Engineer: The target is the bacterial hydrogenase isoenzymes formation protein HypC: MCLAVPGEIISISGEDALTRTGQVRYGGSVREACLAFVPEAAVGDYILVHAGVAISVLQEDAAQRTFRALEDLK

The starting design is a 91-residue minibinder: SVKEELERLRDELLRYVDEGKKDEAIEVFRELYRVVRDMYEASDNVFNRIVLRKILDLIEKIVNDPKVSLKKLKQAFEVFYKTIMALFFDQ

Predicted complex (target, then binder):
Amino acid sequence: MCLAVPGEIISISGEDALTRTGQVRYGGSVREACLAFVPEAAVGDYILVHAGVAISVLQEDAAQRTFRALEDLK
Amino acid sequence: SVKEELERLRDELLRYVDEGKKDEAIEVFRELYRVVRDMYEASDNVFNRIVLRKILDLIEKIVNDPKVSLKKLKQAFEVFYKTIMALFFDQ
């Protein structure tokens, strides 16, 4: 039984959707994950990672995320 | 075994791409679809099923895209193969 581990995308590499990879922070460590299966993912998103592959983007408080994006526009 | 079948499909795909045989490469994707579908149906692991479902959906898009290139076919197969090996055969 494997657990999916949540992490934050801190950078993304690759131009093509199928070759996209991300550096993902899990508390005190950073590891690379395949982002081919979450084309919607962006830096700052939290994702679930299983076997080195991002399987979903975590939906946190959408209002709070929108608020942070508006603050960044200032 | 399923692992040996996947390795055979990889070897066939790479050969057909090298030979410029696009229709044959697409047929390898249809074979991969059947293998992945069987793995999906047999798997109890929710996270494996999520990834396998995404692979099935992408294969459908690829085999139905008349403009898909041999380069795209190779890239896609390599990603799917590496992913499946990591999910089921990573030791």

What does the site look like?

Analyst: Binder helix 3 lies against target H50, I55 and F37, while helix 4 meets target loop residues L18, T19 and F37. All structures and binding changes here are computed predictions, not laboratory measurements.

Engineer: Binder A76 grazes target L18, and F80 rests on target F37. Should we expect improvement from A76→F + F80→S?

Analyst: No, expect a decline. F76 packs against L18, but S80 loses steady contact. The gain probably cannot replace the aromatic packing on F37.

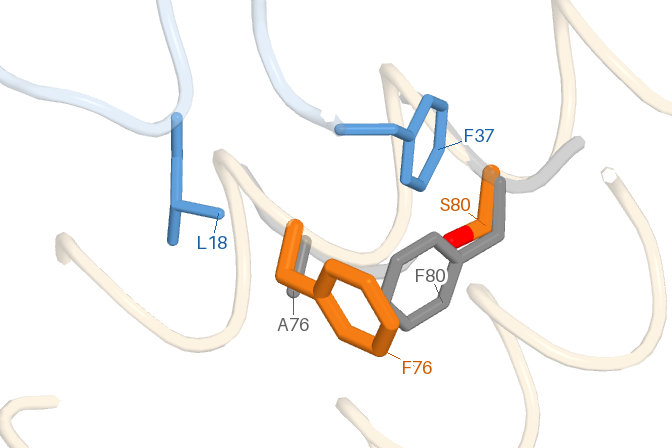
A76→F + F80→S near target L18 and F37, with old side chains gray, new ones orange and target residues blue. These views use one predicted model apiece and draw its polar contacts as dashes; only those that persist from model to model count as bonds in the text.

Engineer: Binder N45 brushes target C2 and H50, and F47 covers target L3, A4, H50 and I55. Does N45→Q + F47→Y make a better or worse binder?

Analyst: Neither; it is predicted to stay comparable. Q45 still brushes H50, and Y47 keeps H50 and I55, suggesting either ring serves.

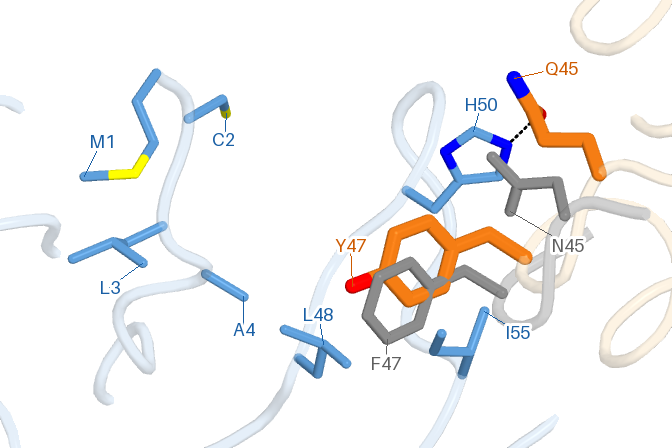
N45→Q + F47→Y near target C2, L3, A4, H50 and I55.

Engineer: Binder V51 touches target I55, and K72 target L18. Is binding preserved, improved or reduced following V51→I + K72→Y?

Analyst: Improved, in the prediction, so this becomes the working design. The larger I51 reaches target H50, V53 and I55, Y72 lies on L18, and binder K71 gains a salt bridge to target D16. Fuller hydrophobic packing may explain it, though neither substitution is isolated.

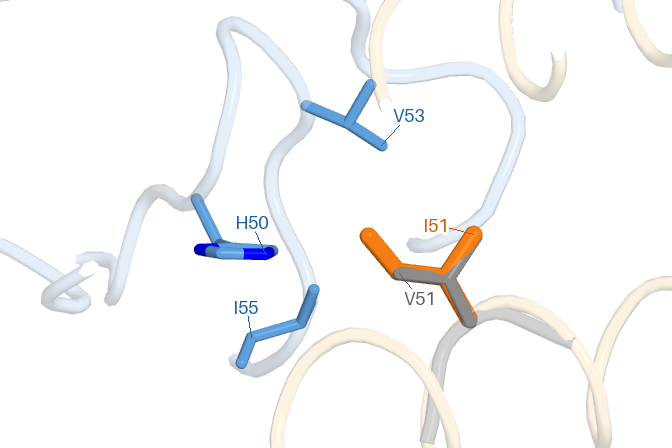
V51→I near target H50, V53 and I55, with the old binder overlaid on the new pose.

Engineer: Binder K54 and F80 both touch target F37, and K54 also hydrogen-bonds to target I55's backbone. What's the effect of K54→R + F80→Q?

Analyst: Strongly negative, as modelled. No reliable pose emerges, so blaming the lost ring is only an inference.

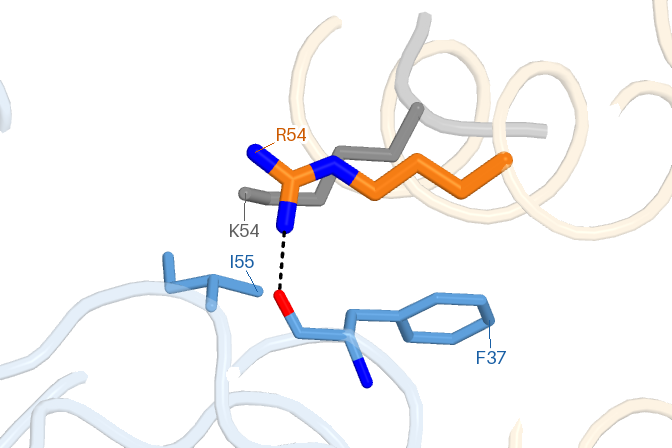
K54→R near target F37 and I55.

Engineer: Binder F47 contacts target A4, H50 and I55, and Y72 target L18. Should F47→M + Y72→H help?

Analyst: No, expect a decline. M47 keeps those partners, but H72 only skims L18 and binder I51 leaves H50. The packing is probably thinner.

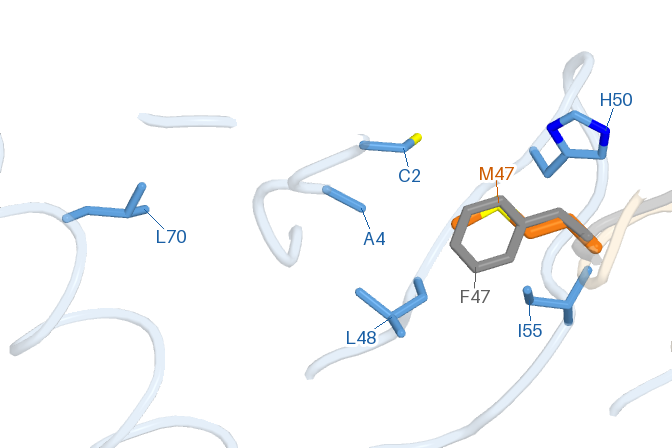
F47→M near target A4, H50 and I55.

Engineer: Binder Y72 leans on target L18, which A76 just grazes. Is Y72→L + A76→Y better or worse?

Analyst: A much worse binder is predicted. Y76 meets L18, but L72 hardly does, and the salt bridge to target D16 disappears. The ring apparently cannot simply move one helical turn.

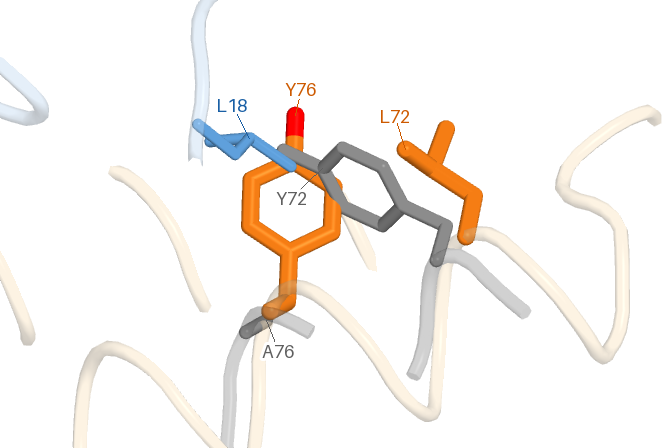
Y72→L + A76→Y near target L18.

Engineer: Binder N48 hydrogen-bonds to target H50, and T83 touches target F37. Is binding preserved following N48→Y + T83→L?

Analyst: It is predicted to fall sharply. There is no trustworthy pose to inspect, but larger side chains may crowd these positions.

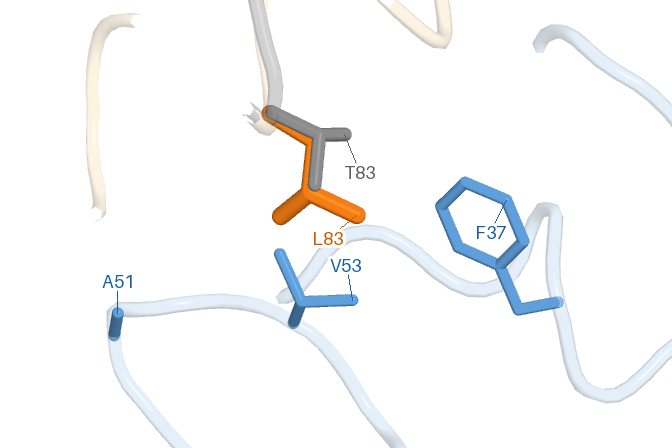
T83→L near target F37, A51 and V53, with the mutant overlaid on the earlier pose.

Engineer: Binder Q75 hydrogen-bonds to target D16 and touches L18 and T19, while binder K82 has no steady partner. What's the effect of Q75→R + K82→R?

Analyst: Negative, by prediction. R75 forms a salt bridge with D16 but gives up the packing, and binder K71 loses its own bridge. That looks like a poor trade.

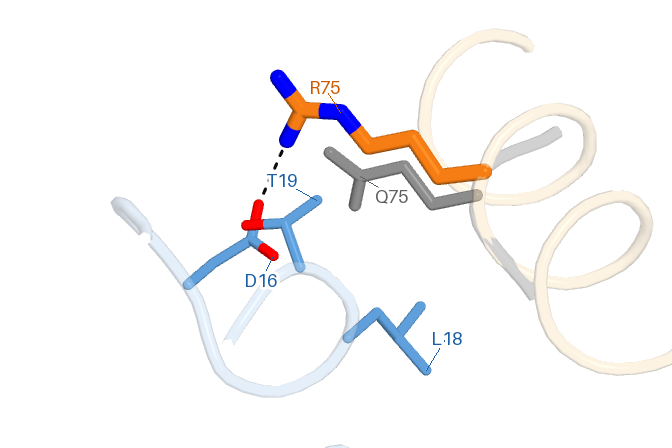
Q75→R near target D16, L18 and T19.

Engineer: Binder N48 bonds to target H50, and Y72 covers target L18. If we introduce N48→D + Y72→R, should the binder improve?

Analyst: No, expect a decline. Both contacts persist, and R72 pairs with target D16, but binder K71 and Q75 lose their bonds to it. Arginine again seems to displace existing partners.

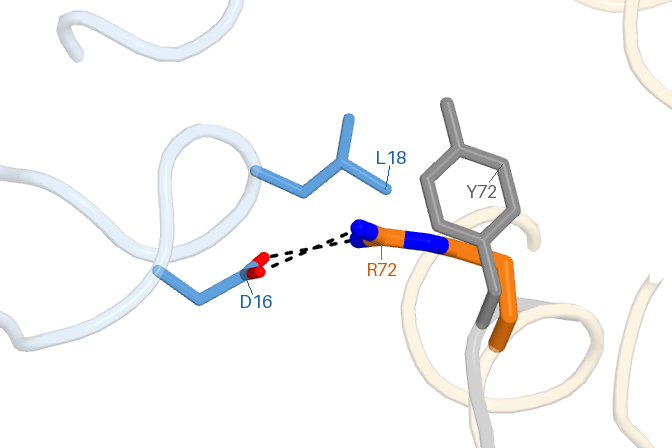
Y72→R near target D16 and L18.

Engineer: Binder F47 sits against target A4, H50 and I55, and F80 against target F37. How would you assess F47→V + F80→Q?

Analyst: Expect a far worse binder. The mutant has no dependable pose, plausibly because two large hydrophobic surfaces vanish together.

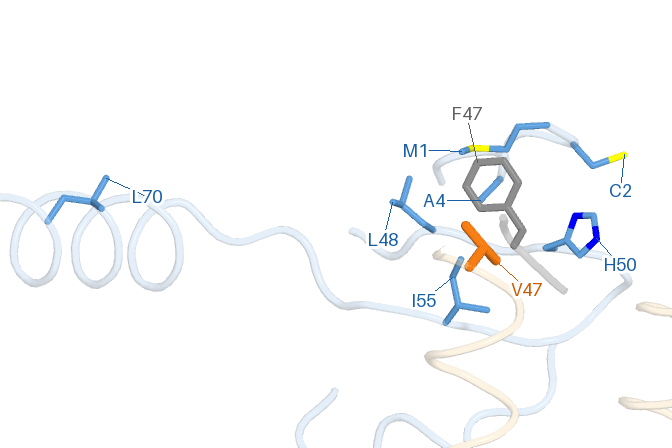
F47→V near target A4, H50 and I55.

Engineer: Binder V79 only brushes target L18, C34, A36 and F37, while binder F80 packs against F37. Does V79→W + F80→V improve or reduce binding?

Analyst: It greatly reduces predicted binding, leaving the pose uncertain. Tryptophan may be too large, valine too small, or both.

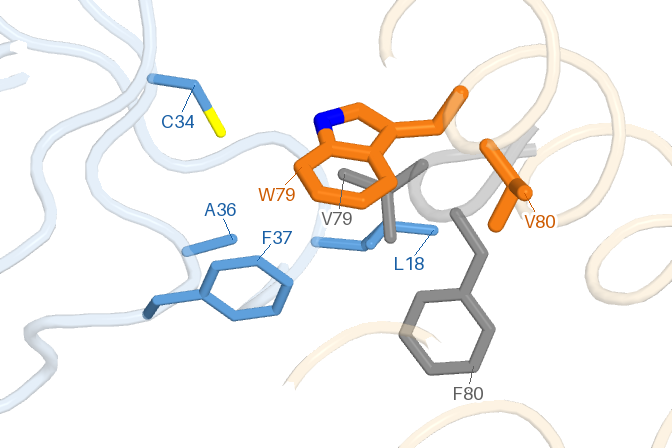
V79→W + F80→V near target L18, C34, A36 and F37.

Engineer: Binder N48 hydrogen-bonds to target H50, and K54 contacts target F37 and I55. What does N48→L + K54→D do?

Analyst: The computed effect is strongly negative, with no credible pose. Leucine's side chain cannot hydrogen-bond and aspartate lacks lysine's reach, so either could be responsible.

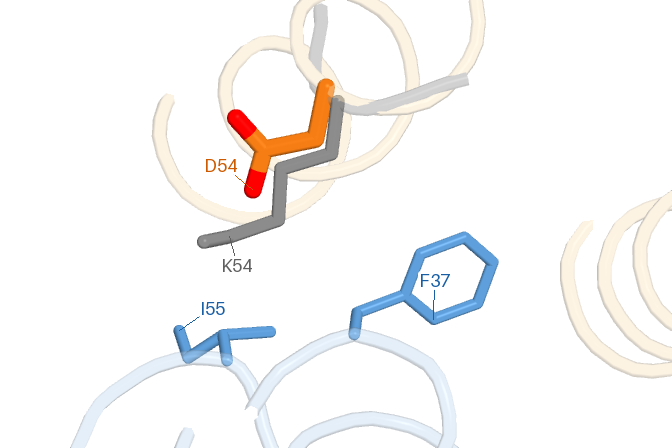
K54→D near target F37 and I55, with the mutant overlaid on the earlier pose.

Engineer: Binder V79 skims target L18, C34, A36 and F37, and binder D90 makes no lasting contact. Should we expect improvement from V79→L + D90→H?

Analyst: Yes, improvement is expected, and this becomes the working design. L79 packs against L18, A36 and F37, while H90 stays unengaged. Leucine's extra reach probably fills a gap, though the substitutions come together.

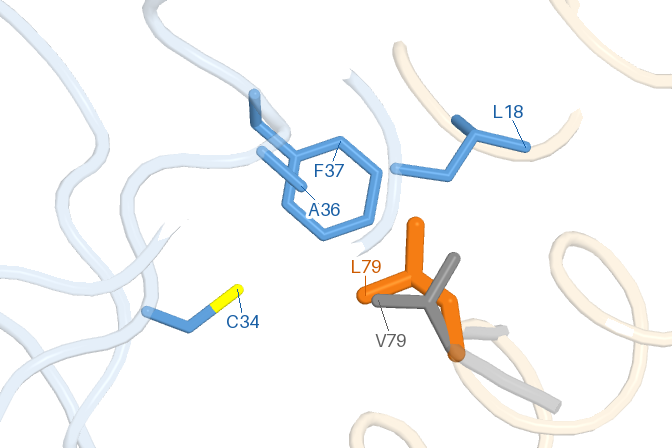
V79→L near target L18, C34, A36 and F37.

Engineer: Binder E78 has no steady partner, and T83 touches target F37. Is E78→L + T83→S better or worse?

Analyst: Neither; predicted binding is comparable. L78 finds no partner and S83 only grazes target F37 and V53, so threonine's methyl group seems dispensable.

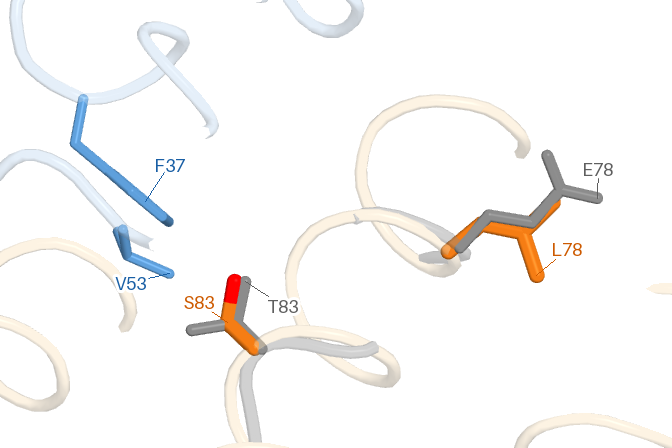
E78→L + T83→S with target F37 and V53.

Engineer: Binder K74 lacks a regular contact, while Q75 engages target D16, L18 and T19. Is binding preserved, improved or reduced following K74→R + Q75→D?

Analyst: Preserved, as modelled. D75 keeps L18 but loses the hydrogen bond and puts a negative charge beside D16. The contacts don't explain this tolerance.

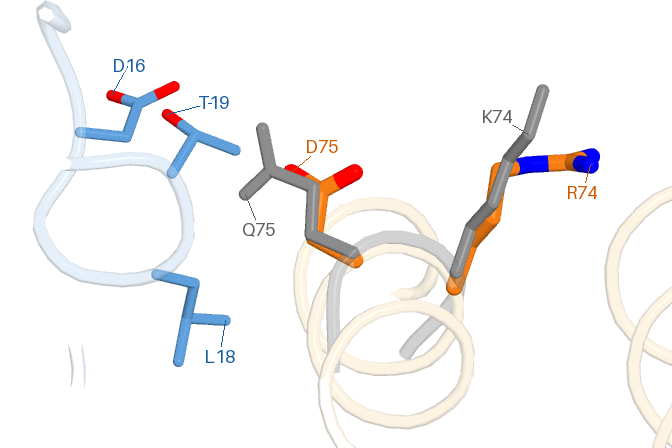
K74→R + Q75→D with target D16, L18 and T19.

Engineer: Binder N48 and Q75 hydrogen-bond to target H50 and D16, respectively. What's the effect of N48→S + Q75→D?

Analyst: Negative, in the prediction. S48 still bonds to H50, and D75 again faces a like charge. Since D75 is tolerated alongside R74, suspicion falls on serine, unless that arginine compensates.

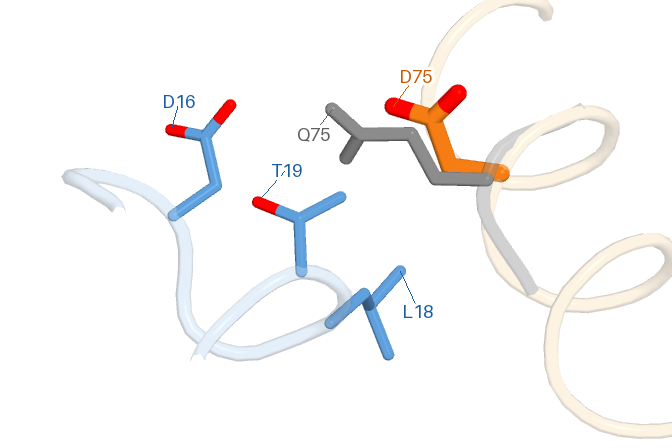
Q75→D near target D16, L18 and T19.

Engineer: Binder Y72 rests on target L18, and T83 on target F37. Should Y72→H + T83→D improve things?

Analyst: No, expect a steep decline. H72 keeps L18, but D83 shifts to target V53, binder I55 leaves F37, and the salt bridge to target D16 breaks. A charge in this hydrophobic patch is probably costly.

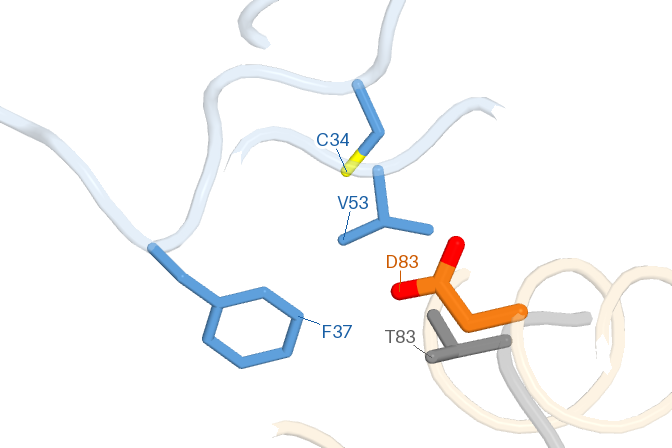
T83→D near target C34, F37 and V53.

Engineer: Binder Y72 and L79 share target L18, and L79 also reaches target A36 and F37. Is Y72→K + L79→V better or worse?

Analyst: A worse binder is predicted. These starting residues keep L18 and F37, but the A36 contact and the bridge to target D16 go, suggesting the larger hydrophobic pair fits better.

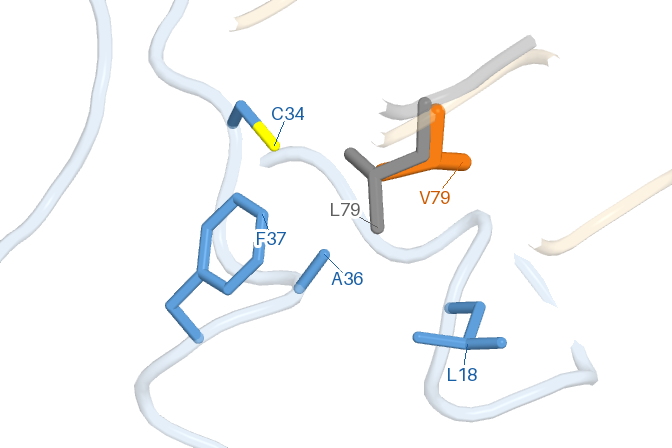
L79→V near target L18, C34, A36 and F37.

Engineer: Binder N48 bonds to target H50, and Y72 lies on target L18. How does binding fare following N48→T + Y72→V?

Analyst: Predicted binding is reduced. T48 keeps the hydrogen bond, while V72 scarcely reaches L18. Lost packing or altered bond geometry could account for it.

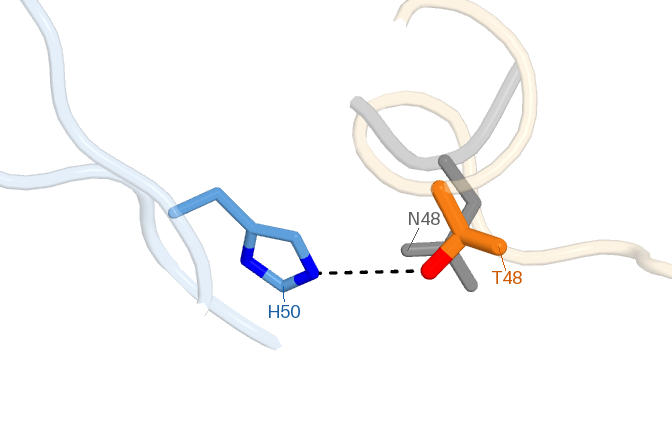
N48→T near target H50.

Engineer: Which design is best overall?

Analyst: The working design carrying V51→I + K72→Y + V79→L + D90→H, which has a confidently modelled interface and is predicted to bind far better than the start: SVKEELERLRDELLRYVDEGKKDEAIEVFRELYRVVRDMYEASDNVFNRIILRKILDLIEKIVNDPKVSLKYLKQAFELFYKTIMALFFHQ

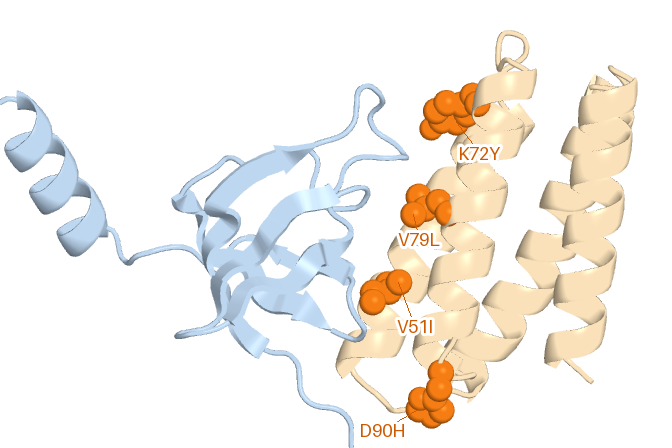
The final complex, with the target pale blue, the binder pale orange and the changed side chains as orange spheres.

Engineer: What does this target want from a binder?

Analyst: The predictions favor hydrophobic cover over three patches. Binder F47, I50 and I51 cover the region around target H50, V53 and I55, with tyrosine also tolerated at 47. Binder K54, I55, L58, L79 and F80 surround target F37, with a small, neutral residue at 83. Binder Y72 and L79 enclose target L18. The favored polar links run from binder N48 to target H50, and from binder K71 and Q75 to target D16.

Because the substitutions come in pairs, individual warnings are inferences. Still, every mutant replacing binder N48, Y72 or F80 is predicted to bind worse, even when the contact survives. The predictions also argue against tryptophan at 79, aspartate at 83, and arginines that compete for target D16.